User: Which surface of the ABM domain-containing protein from Aerococcus does this antibody Fv cover?

Target: MFVILQKITTEAEHTEDVIKKLGDREIITEQDGFVDMSVLKGEEQEDGKDVIFVIGRWENKDAWAAWEASDKRDQPNDPDKAEIVSMTAGKFDSQVILESK

Starting Fv: VH: DVQLQESGPSLVKPSQTLSLTCSVTGDSVAKKSWSWIRKFPGNRLEYMGYVSYEGNTYYNPSLKSRISITRDTSKNQYYLDLNSVTTEDTATYYCANLRLAYWGQGTLVTVSA VL: DIVLTQSPATLSVTPGNSVSLSCRASQSVAFYLHWYQQKSHESPRLLIKFANDLESGIPSRFSGSGSGTDFTLSINSVETEDFGMYFCQQDLNQPYTFGGGTKLEIK

Backbone model:
């Protein structure tokens, strides 16, 4: 499984709107090889700002790369820069090392 | 094999409209999003804008009142119009796809009286 | 606008030696940083996408690294065909922006 992990810092007043807009991105669910996307809202702030993580799971790196290279990534309705203080991201190979029965 | 080719005048007078055509072969203008980029003397590159696969446009705010990007899907072409040009618009103009992986060869447009 | 600052402006190298080119963003672009080569009288050519992904058909002596604000293009054992201009480009935020370029020239 290939994973994109994003760290997004928001002003507290904008956090819920950012999460809602991320969930409104249904076009990504139509991409071949997309598995799911989860939002993790941090319980603690950093420098008085909220922190959220977005975990995107893909069957393989090529599926993710095809999405990112596509014309669909830059949608006009993506979250406004004013709502996000910063965003960083990483690319990861993932494997299940423990699984429930 | 995707190929892009710019065409249009190489010399434009100040205050006129610069009009360029990009002809695309090996891919569909109607199904992809397409960009215009220019390179000024001194090697400065500027992203000008795009027309999306849905027909929507984005224009660099530095050009918004002067730029228009359109397409003709029946001819597999898209176009740049830049109004009210000055000598500062002298540049090599490139067409490319949205992600800038495929570029035309570029066309030098000189704005001079 | 996200400003991309490339350094050095000019880099002189003897063929066979290795070099690194720097690109620094004014704010995080995550991994949405791409590298282009442009030789005289040619169009830009995509070398590296998404910070470290080698484009198909590009020699393996090219590699990219970094994330966020600091990025490096490395050329291991420079060949004579590698001389020219190198640009970084970000496509996280519109307007997309380019660095000012690094000229790679023979020493």
């Amino acid at each position: 499984m290939f994973v994109i992990l994003q760290k997004i810092t928001t002003e507290a007043e904008h956090t819920e709107d950012v999460i809602k807009k991320l969930g409104d991105r249904e076009i990504i669910t139509e991409q071949d090889g997309f598995v799911d996307m989860s939002v993790l809202k941090g319980e603690e702030q950093e420098d008085g700002k909220d922190v959220i993580f977005v975990i995107g799971r893909w069957e393989n790196k090529d599926a993710w790369a095809a999405w990112e290279a596509s014309d669909k990534r830059d949608q006009p309705n993506d979250p406004d820069k004013a709502e996000i203080v910063s965003m960083t991201a990483g690319k990861f190979d993932s494997q299940v090392i423990l699984e429930s029965k | 094999d995707v190929q892009l080719q710019e065409s249009g005048p190489s010399l434009v007078k100040p205050s006129q409209t610069l009009s360029l055509t990009c002809s695309v072969t090996g891919d569909s203008v109607a199904k992809k999003s397409w960009s215009w980029i220019r390179k000024f003397p001194g090697n400065r590159l500027e992203y000008m804008g795009y027309v999306s696969y849905e027909g929507n446009t984005y224009y660099n705010p530095s050009l918004k009142s002067r730029i228009s990007i359109t397409r003709d899907t029946s001819k597999n072409q898209y176009y740049l119009d830049l109004n009210s040009v000055t000598t500062e618009d002298t540049a090599t103009y490139y067409c490319a796809n949205l992600r800038l992986a495929y570029w035309g060869q570029g066309t030098l447009v000189t704005v001079s009286a | 606008d996200i400003v991309l600052t490339q350094s050095p402006a000019t880099l002189s190298v003897t063929p066979g030696n290795s070099v690194s080119l720097s690109c620094r963003a004014s704010q995080s672009v995550a991994f949405y940083l791409h590298w282009y080569q442009q030789k005289s009288h040619e169009s830009p050519r995509l070398l590296i996408k998404f910070a470290n992904d080698l484009e198909s058909g590009i020699p393996s002596r090219f590699s990219g690294s970094g994330s966020g604000t600091d990025f490096t293009l490395s050329i291991n054992s420079v060949e004579t065909e590698d001389f020219g201009m190198y640009f970084c480009q970000q496509d996280l935020n519109q307007p997309y922006t380019f660095g000012g370029g690094t000229k790679l020239e023979i020493k």

Advisor: VL lies across a helical stretch, including W64 and E68, and neighbouring strand residues such as I4, M87 and K91. VH meets the region from A69 to D74. All structures and outcomes here are computed, and none has been checked by measurement. Numbering is sequential along each chain; binder residues carry VH or VL, and unprefixed residues belong to the target. Each variant is compared with the parent sequence, meaning the best design so far.

User: What happens with VL Y32→Q and VL N93→I together?

Advisor: VL Y32 hydrogen-bonds to E68 and rests against E68 and R73, while VL N93 touches and hydrogen-bonds to K81. The pair is predicted to be strongly deleterious. Glutamine keeps the E68 bond but loses the packing, and isoleucine makes no lasting contact. Either loss could be responsible.

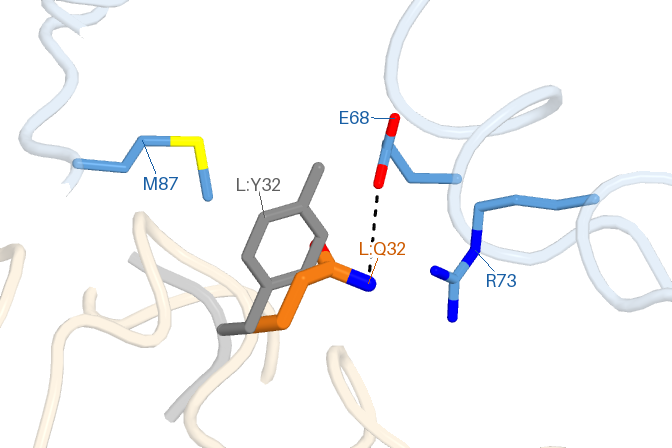
VL Y32→Q near E68, R73 and M87, with the old side chain gray, the new one orange and target residues blue. These views use one predicted model apiece and draw its polar contacts as dashes; some don't hold up in repeat predictions, and the text doesn't count them.

User: And VL D53→Y?

Advisor: The aspartate forms salt bridges with K61 and K91. Replacing it is predicted to improve binding, and this variant becomes the parent sequence. Tyrosine lies against K61 and A65 and hydrogen-bonds to D62, while VL F50 gains contact with A65 and A69. Broader coverage of the helix apparently outweighs the lost charge pairs.

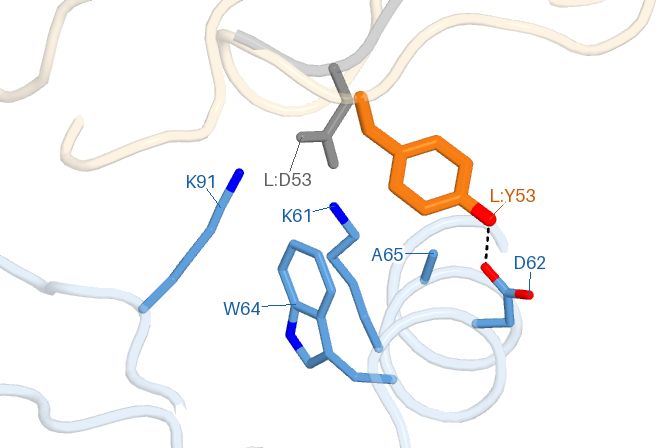
VL D53→Y with K61, D62, W64, A65 and K91.

User: How does VL Y32→W fare?

Advisor: The tyrosine bonds to E68 and packs against both E68 and R73. This variant comes out behind in the prediction. Tryptophan preserves the E68 interactions but leans on M87 instead of R73. Glutamine also loses R73, which suggests that this contact matters.

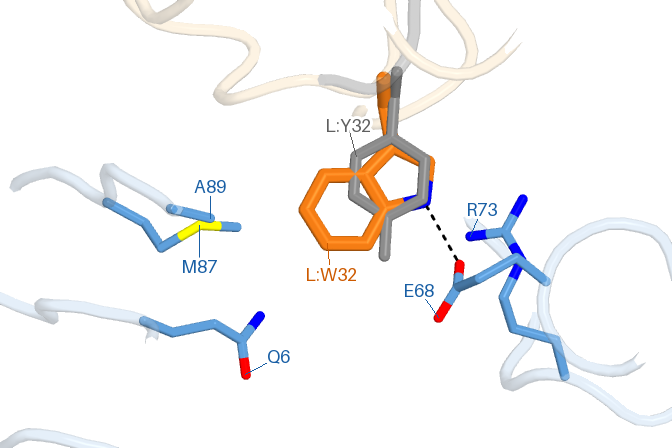
VL Y32→W beside E68, R73 and M87.

User: What about VH L100→R?

Advisor: The leucine has no persistent target contact. With arginine, the modelled interaction gets much weaker, despite a new salt bridge to D71 and a hydrogen bond to the A69 backbone. Nearby contacts rearrange: some appear, but VH L98 loses D71 and VL Y32 loses R73. Accommodating the arginine probably disturbs the existing fit.

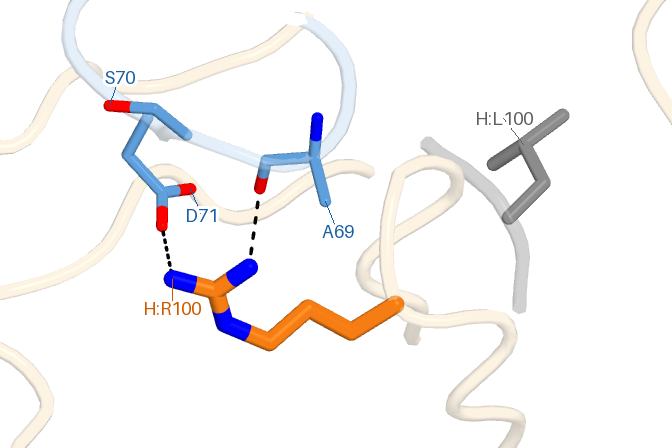
VH L100→R near A69, S70 and D71, with the old binder laid onto the new pose.

User: Suppose VH R99→K is combined with VL S28→T.

Advisor: VH R99 forms a salt bridge with D74, bonds to the S70 backbone and touches A69 and the like-charged R73. VL S28 bonds to the M87 backbone. Together the changes are predicted to impair binding. Lysine keeps the salt bridge but bonds to the E68 backbone instead, threonine only grazes M87 and T88, and VL D91 loses its backbone bond to R73. The altered hydrogen bonding may be the cost, though neither change is isolated.

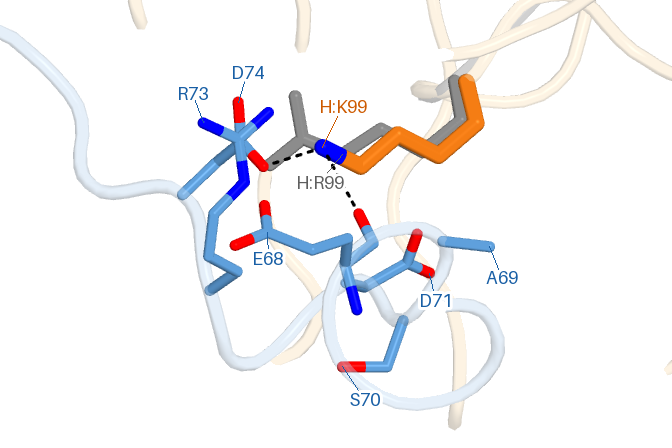
VH R99→K among E68, A69, S70, R73 and D74.

User: What does VH S33→T do?

Advisor: The serine sits against D71 and bonds to it through its own backbone. Threonine is predicted to be deleterious. The bond survives but the packing goes, and VH Y53 loses contact with D71 and K72. The added methyl group may crowd this spot.

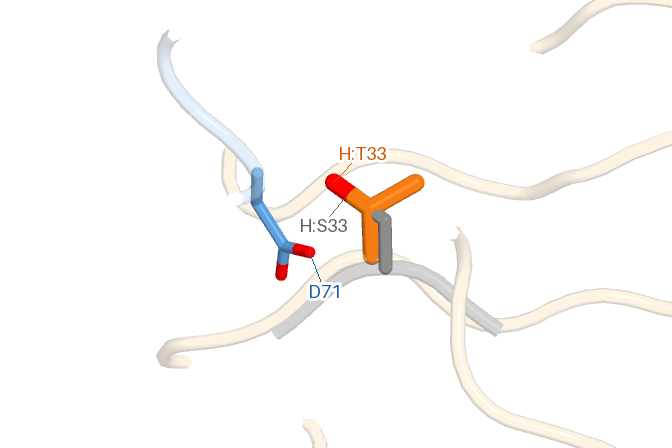
VH S33→T next to D71.

User: And VL F31→E?

Advisor: The ring nestles among I4, W64, A89 and K91. The variant falls far behind in the prediction. No reliable bound arrangement emerges, so new contacts cannot be described. A plausible reason is the cost of burying a carboxylate in a largely nonpolar patch.

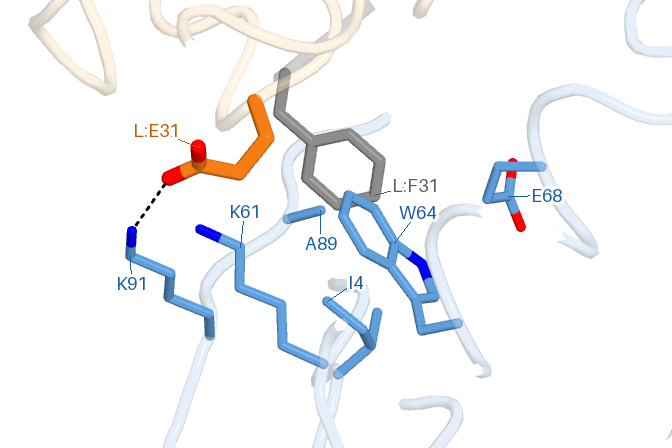
VL F31→E with I4, W64, A89 and K91.

User: How about VL F50→H?

Advisor: The phenylalanine covers W64, A65, E68 and A69, and its backbone bonds to K91. Histidine is predicted to impair binding greatly. It retains W64, E68 and the backbone bond but loses both alanines. A smaller, more polar ring seems poorly suited to their methyl groups.

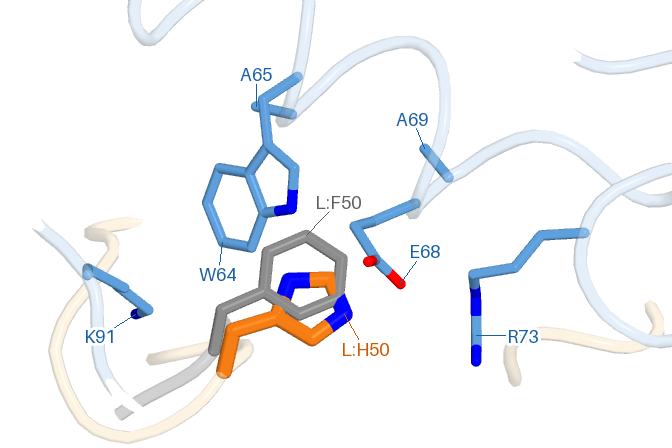
VL F50→H beside W64, A65, E68, A69 and K91.

User: What follows from VL L92→F?

Advisor: The leucine rests on M87. The change is predicted to be neutral and is not kept. Phenylalanine touches the same methionine, while VL A30 loses it, so the extra bulk appears to add nothing overall.

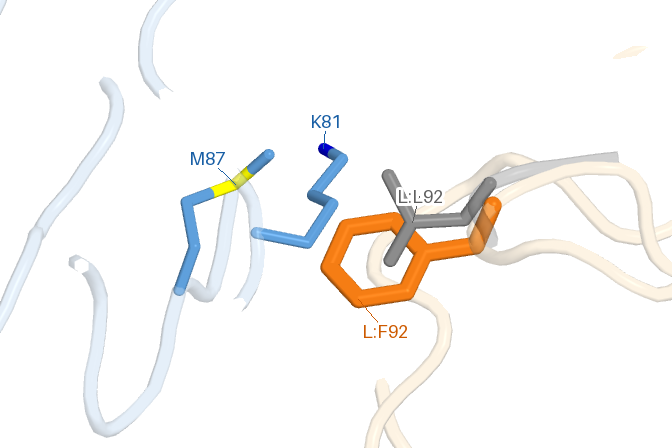
VL L92→F near K81 and M87.

User: What about VL Y53→M?

Advisor: This tyrosine contacts K61 and A65 and bonds to D62. The modelled interaction gets weaker with methionine. It packs against K61, W64 and A65 but lacks the D62 bond, and VL F50 loses A65. Nonpolar contact alone seems not to replace the ring and its hydroxyl.

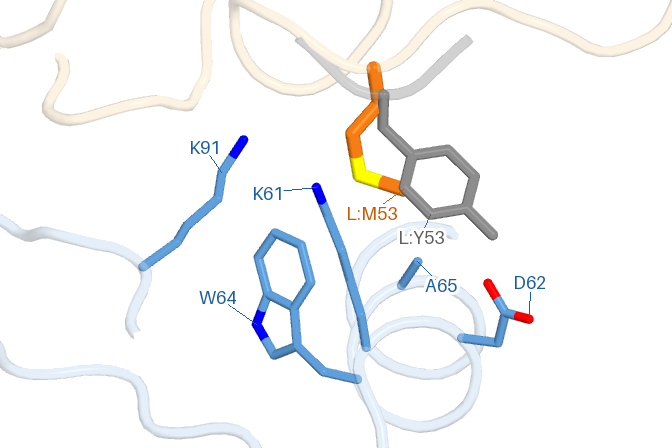
VL Y53→M with K61, D62, W64 and A65.

User: And VH R99→E with VL K49→L?

Advisor: VH R99 pairs with D74 and contacts A69, S70 and R73, whereas the framework residue VL K49 only brushes A69. The combination is predicted to be highly deleterious. Its placement on the target is too uncertain to assign contacts. Glutamate might be repelled by D74, despite the nearby R73, but the leucine could also contribute.

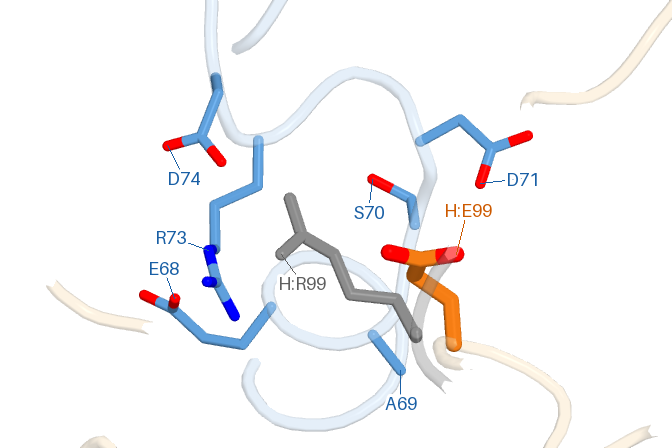
VH R99→E near A69, S70, R73 and D74, with the variant laid onto the earlier design's pose.

User: How does VL N93→W turn out?

Advisor: In the current parent sequence, the asparagine no longer holds a steady target contact. Tryptophan comes out ahead in the prediction and is carried forward. It reaches K81 and I84, and burying its broad ring probably more than offsets the contacts lost by VH R99 and VL A30. The smaller isoleucine of the earlier paired variant makes no such contact.

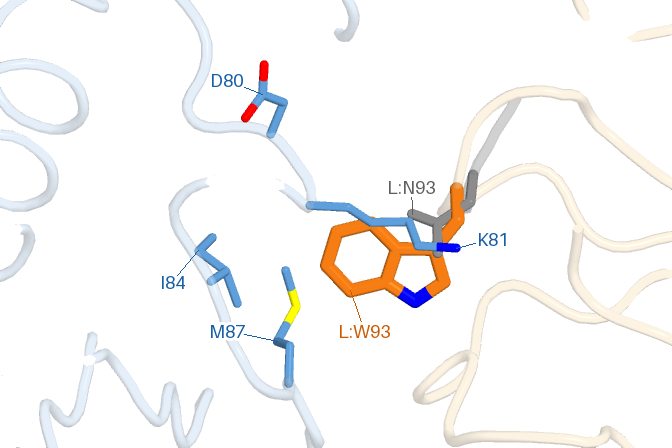
VL N93→W among D80, K81, I84 and M87.

User: What if VH Y53→F accompanies VL F50→Y?

Advisor: VH Y53 lies against D71 and K72 and now bonds to Q75. VL F50 touches W64, E68 and A69, with its backbone bond to K91. This variant is predicted to impair binding. VH F53 loses the Q75 bond, while VL Y50 gains bonds to the E68 and A69 backbones but stops packing against A69. The new bonds may not repay those losses, although the two changes cannot be separated.

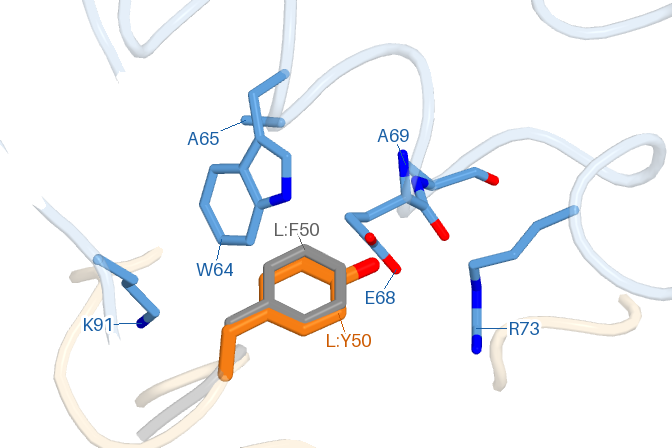
VL F50→Y beside W64, E68, A69 and K91.

User: And VH N56→R?

Advisor: The asparagine just skims P76. Predicted binding is about the same, so the parent sequence stays. Arginine does settle against P76, but that contact seems to be worth little.

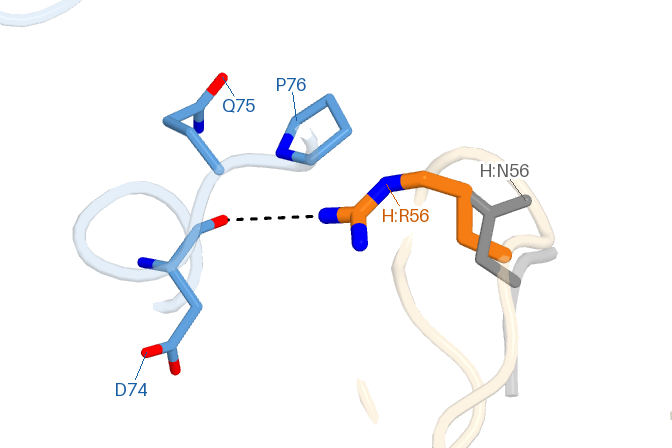
VH N56→R near D74, Q75 and P76.

User: What does VH K31→S do?

Advisor: The lysine has no stable partner on the target. The change is predicted to be neutral and is not retained. Serine finds no partner either, consistent with a position outside the interface.

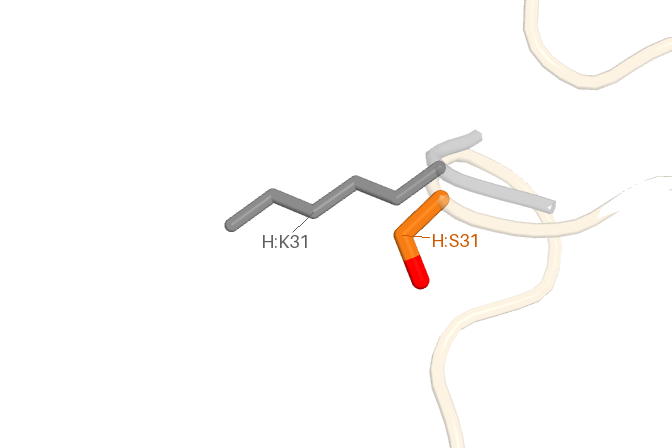
VH K31→S, with no target residue close enough to be drawn.

User: How about VL N52→D plus VL Y96→F?

Advisor: VL N52 hydrogen-bonds to K91, and VL Y96 to D74. The pair is predicted to be beneficial, and both changes enter the parent sequence. Aspartate forms salt bridges with K61 and K91, the lysines originally paired with VL D53, while phenylalanine loses the bond and scarcely reaches D74. The restored charge pairs are a plausible source of the gain, but no variant tests either change alone.

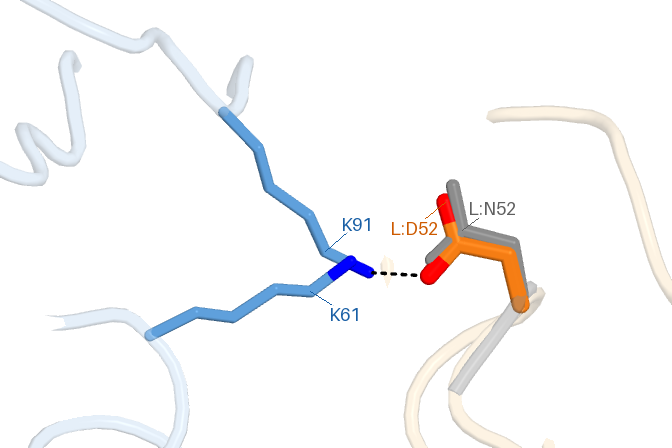
VL N52→D with K61 and K91.

User: And VH N56→F?

Advisor: Again the asparagine is only at the edge of P76. The variant comes out level in the prediction and is set aside. The ring lies against the proline, as arginine does, suggesting that this position tolerates quite different side chains without gaining from them.

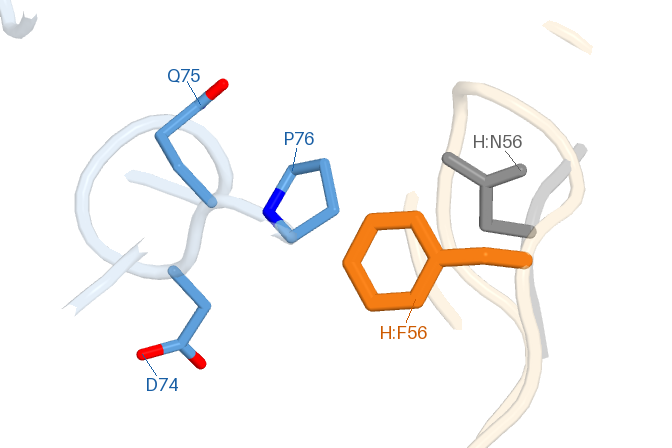
VH N56→F beside D74, Q75 and P76.

User: What happens with VL Y53→D and VL W93→Q?

Advisor: VL Y53 touches K61 and A65 and bonds to D62, and VL W93 now spans D80, K81, I84 and M87. The modelled interaction gets far weaker. Aspartate regains both lysines, but VL D52 loses K61, VL F50 loses A65 and A69, and glutamine holds no steady contact. Packing is lost at two sites, and the adjacent aspartates may compete for K61; each change's share is unknown.

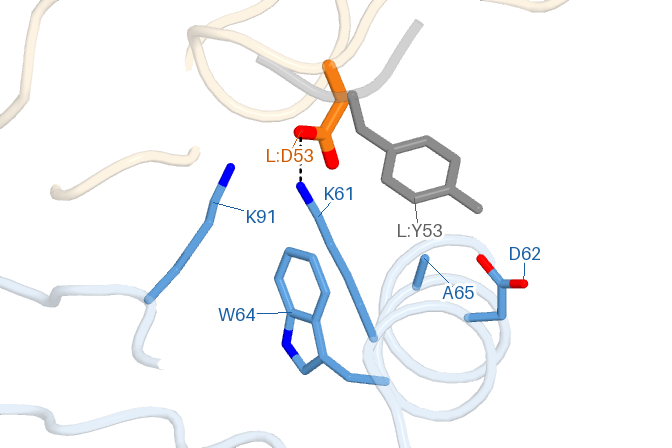
VL Y53→D with K61, D62, A65 and K91.

User: Which design is best overall?

Advisor: The one carrying VL N52→D, VL D53→Y, VL N93→W and VL Y96→F, with VH unchanged. It comes out far ahead of the start in the prediction, and its interface is modelled with confidence.

Final Fv: VH: DVQLQESGPSLVKPSQTLSLTCSVTGDSVAKKSWSWIRKFPGNRLEYMGYVSYEGNTYYNPSLKSRISITRDTSKNQYYLDLNSVTTEDTATYYCANLRLAYWGQGTLVTVSA VL: DIVLTQSPATLSVTPGNSVSLSCRASQSVAFYLHWYQQKSHESPRLLIKFADYLESGIPSRFSGSGSGTDFTLSINSVETEDFGMYFCQQDLWQPFTFGGGTKLEIK

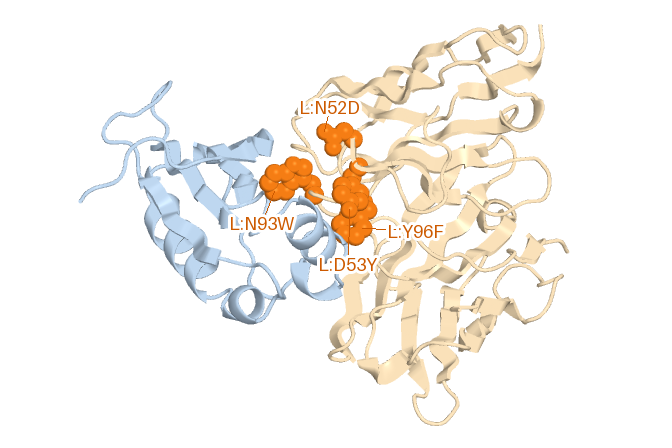
The whole final complex, with the target pale blue, the binder pale orange and side chains that differ from the start as orange spheres.

User: So what does this target want from a binder?

Advisor: The predictions favor aromatic side chains across the VL contact surface. Phenylalanine suits VL 31, against I4, W64 and A89, and VL 50, against the helix. Tyrosine combines packing with a hydrogen bond at VL 32, by E68 and R73, and at VL 53, by K61, D62 and A65. Tryptophan at VL 93 reaches the loop around K81 and I84.

Around these rings, they favor complementary charges: aspartate at VL 52 for K61 and K91, and arginine at VH 99 for D74, though the evidence for both comes from paired changes. VL D91 also pairs with R73 but is never varied. VH 31, VH 56 and VL 92 tolerate the substitutions tried without a predicted gain.

The predictions argue against charge at VL 31, a smaller polar ring at VL 50, and extra bulk near D71 at VH 33 or VH 100. A new salt bridge or hydrogen bond is not expected to help on this surface when it costs well-fitted packing.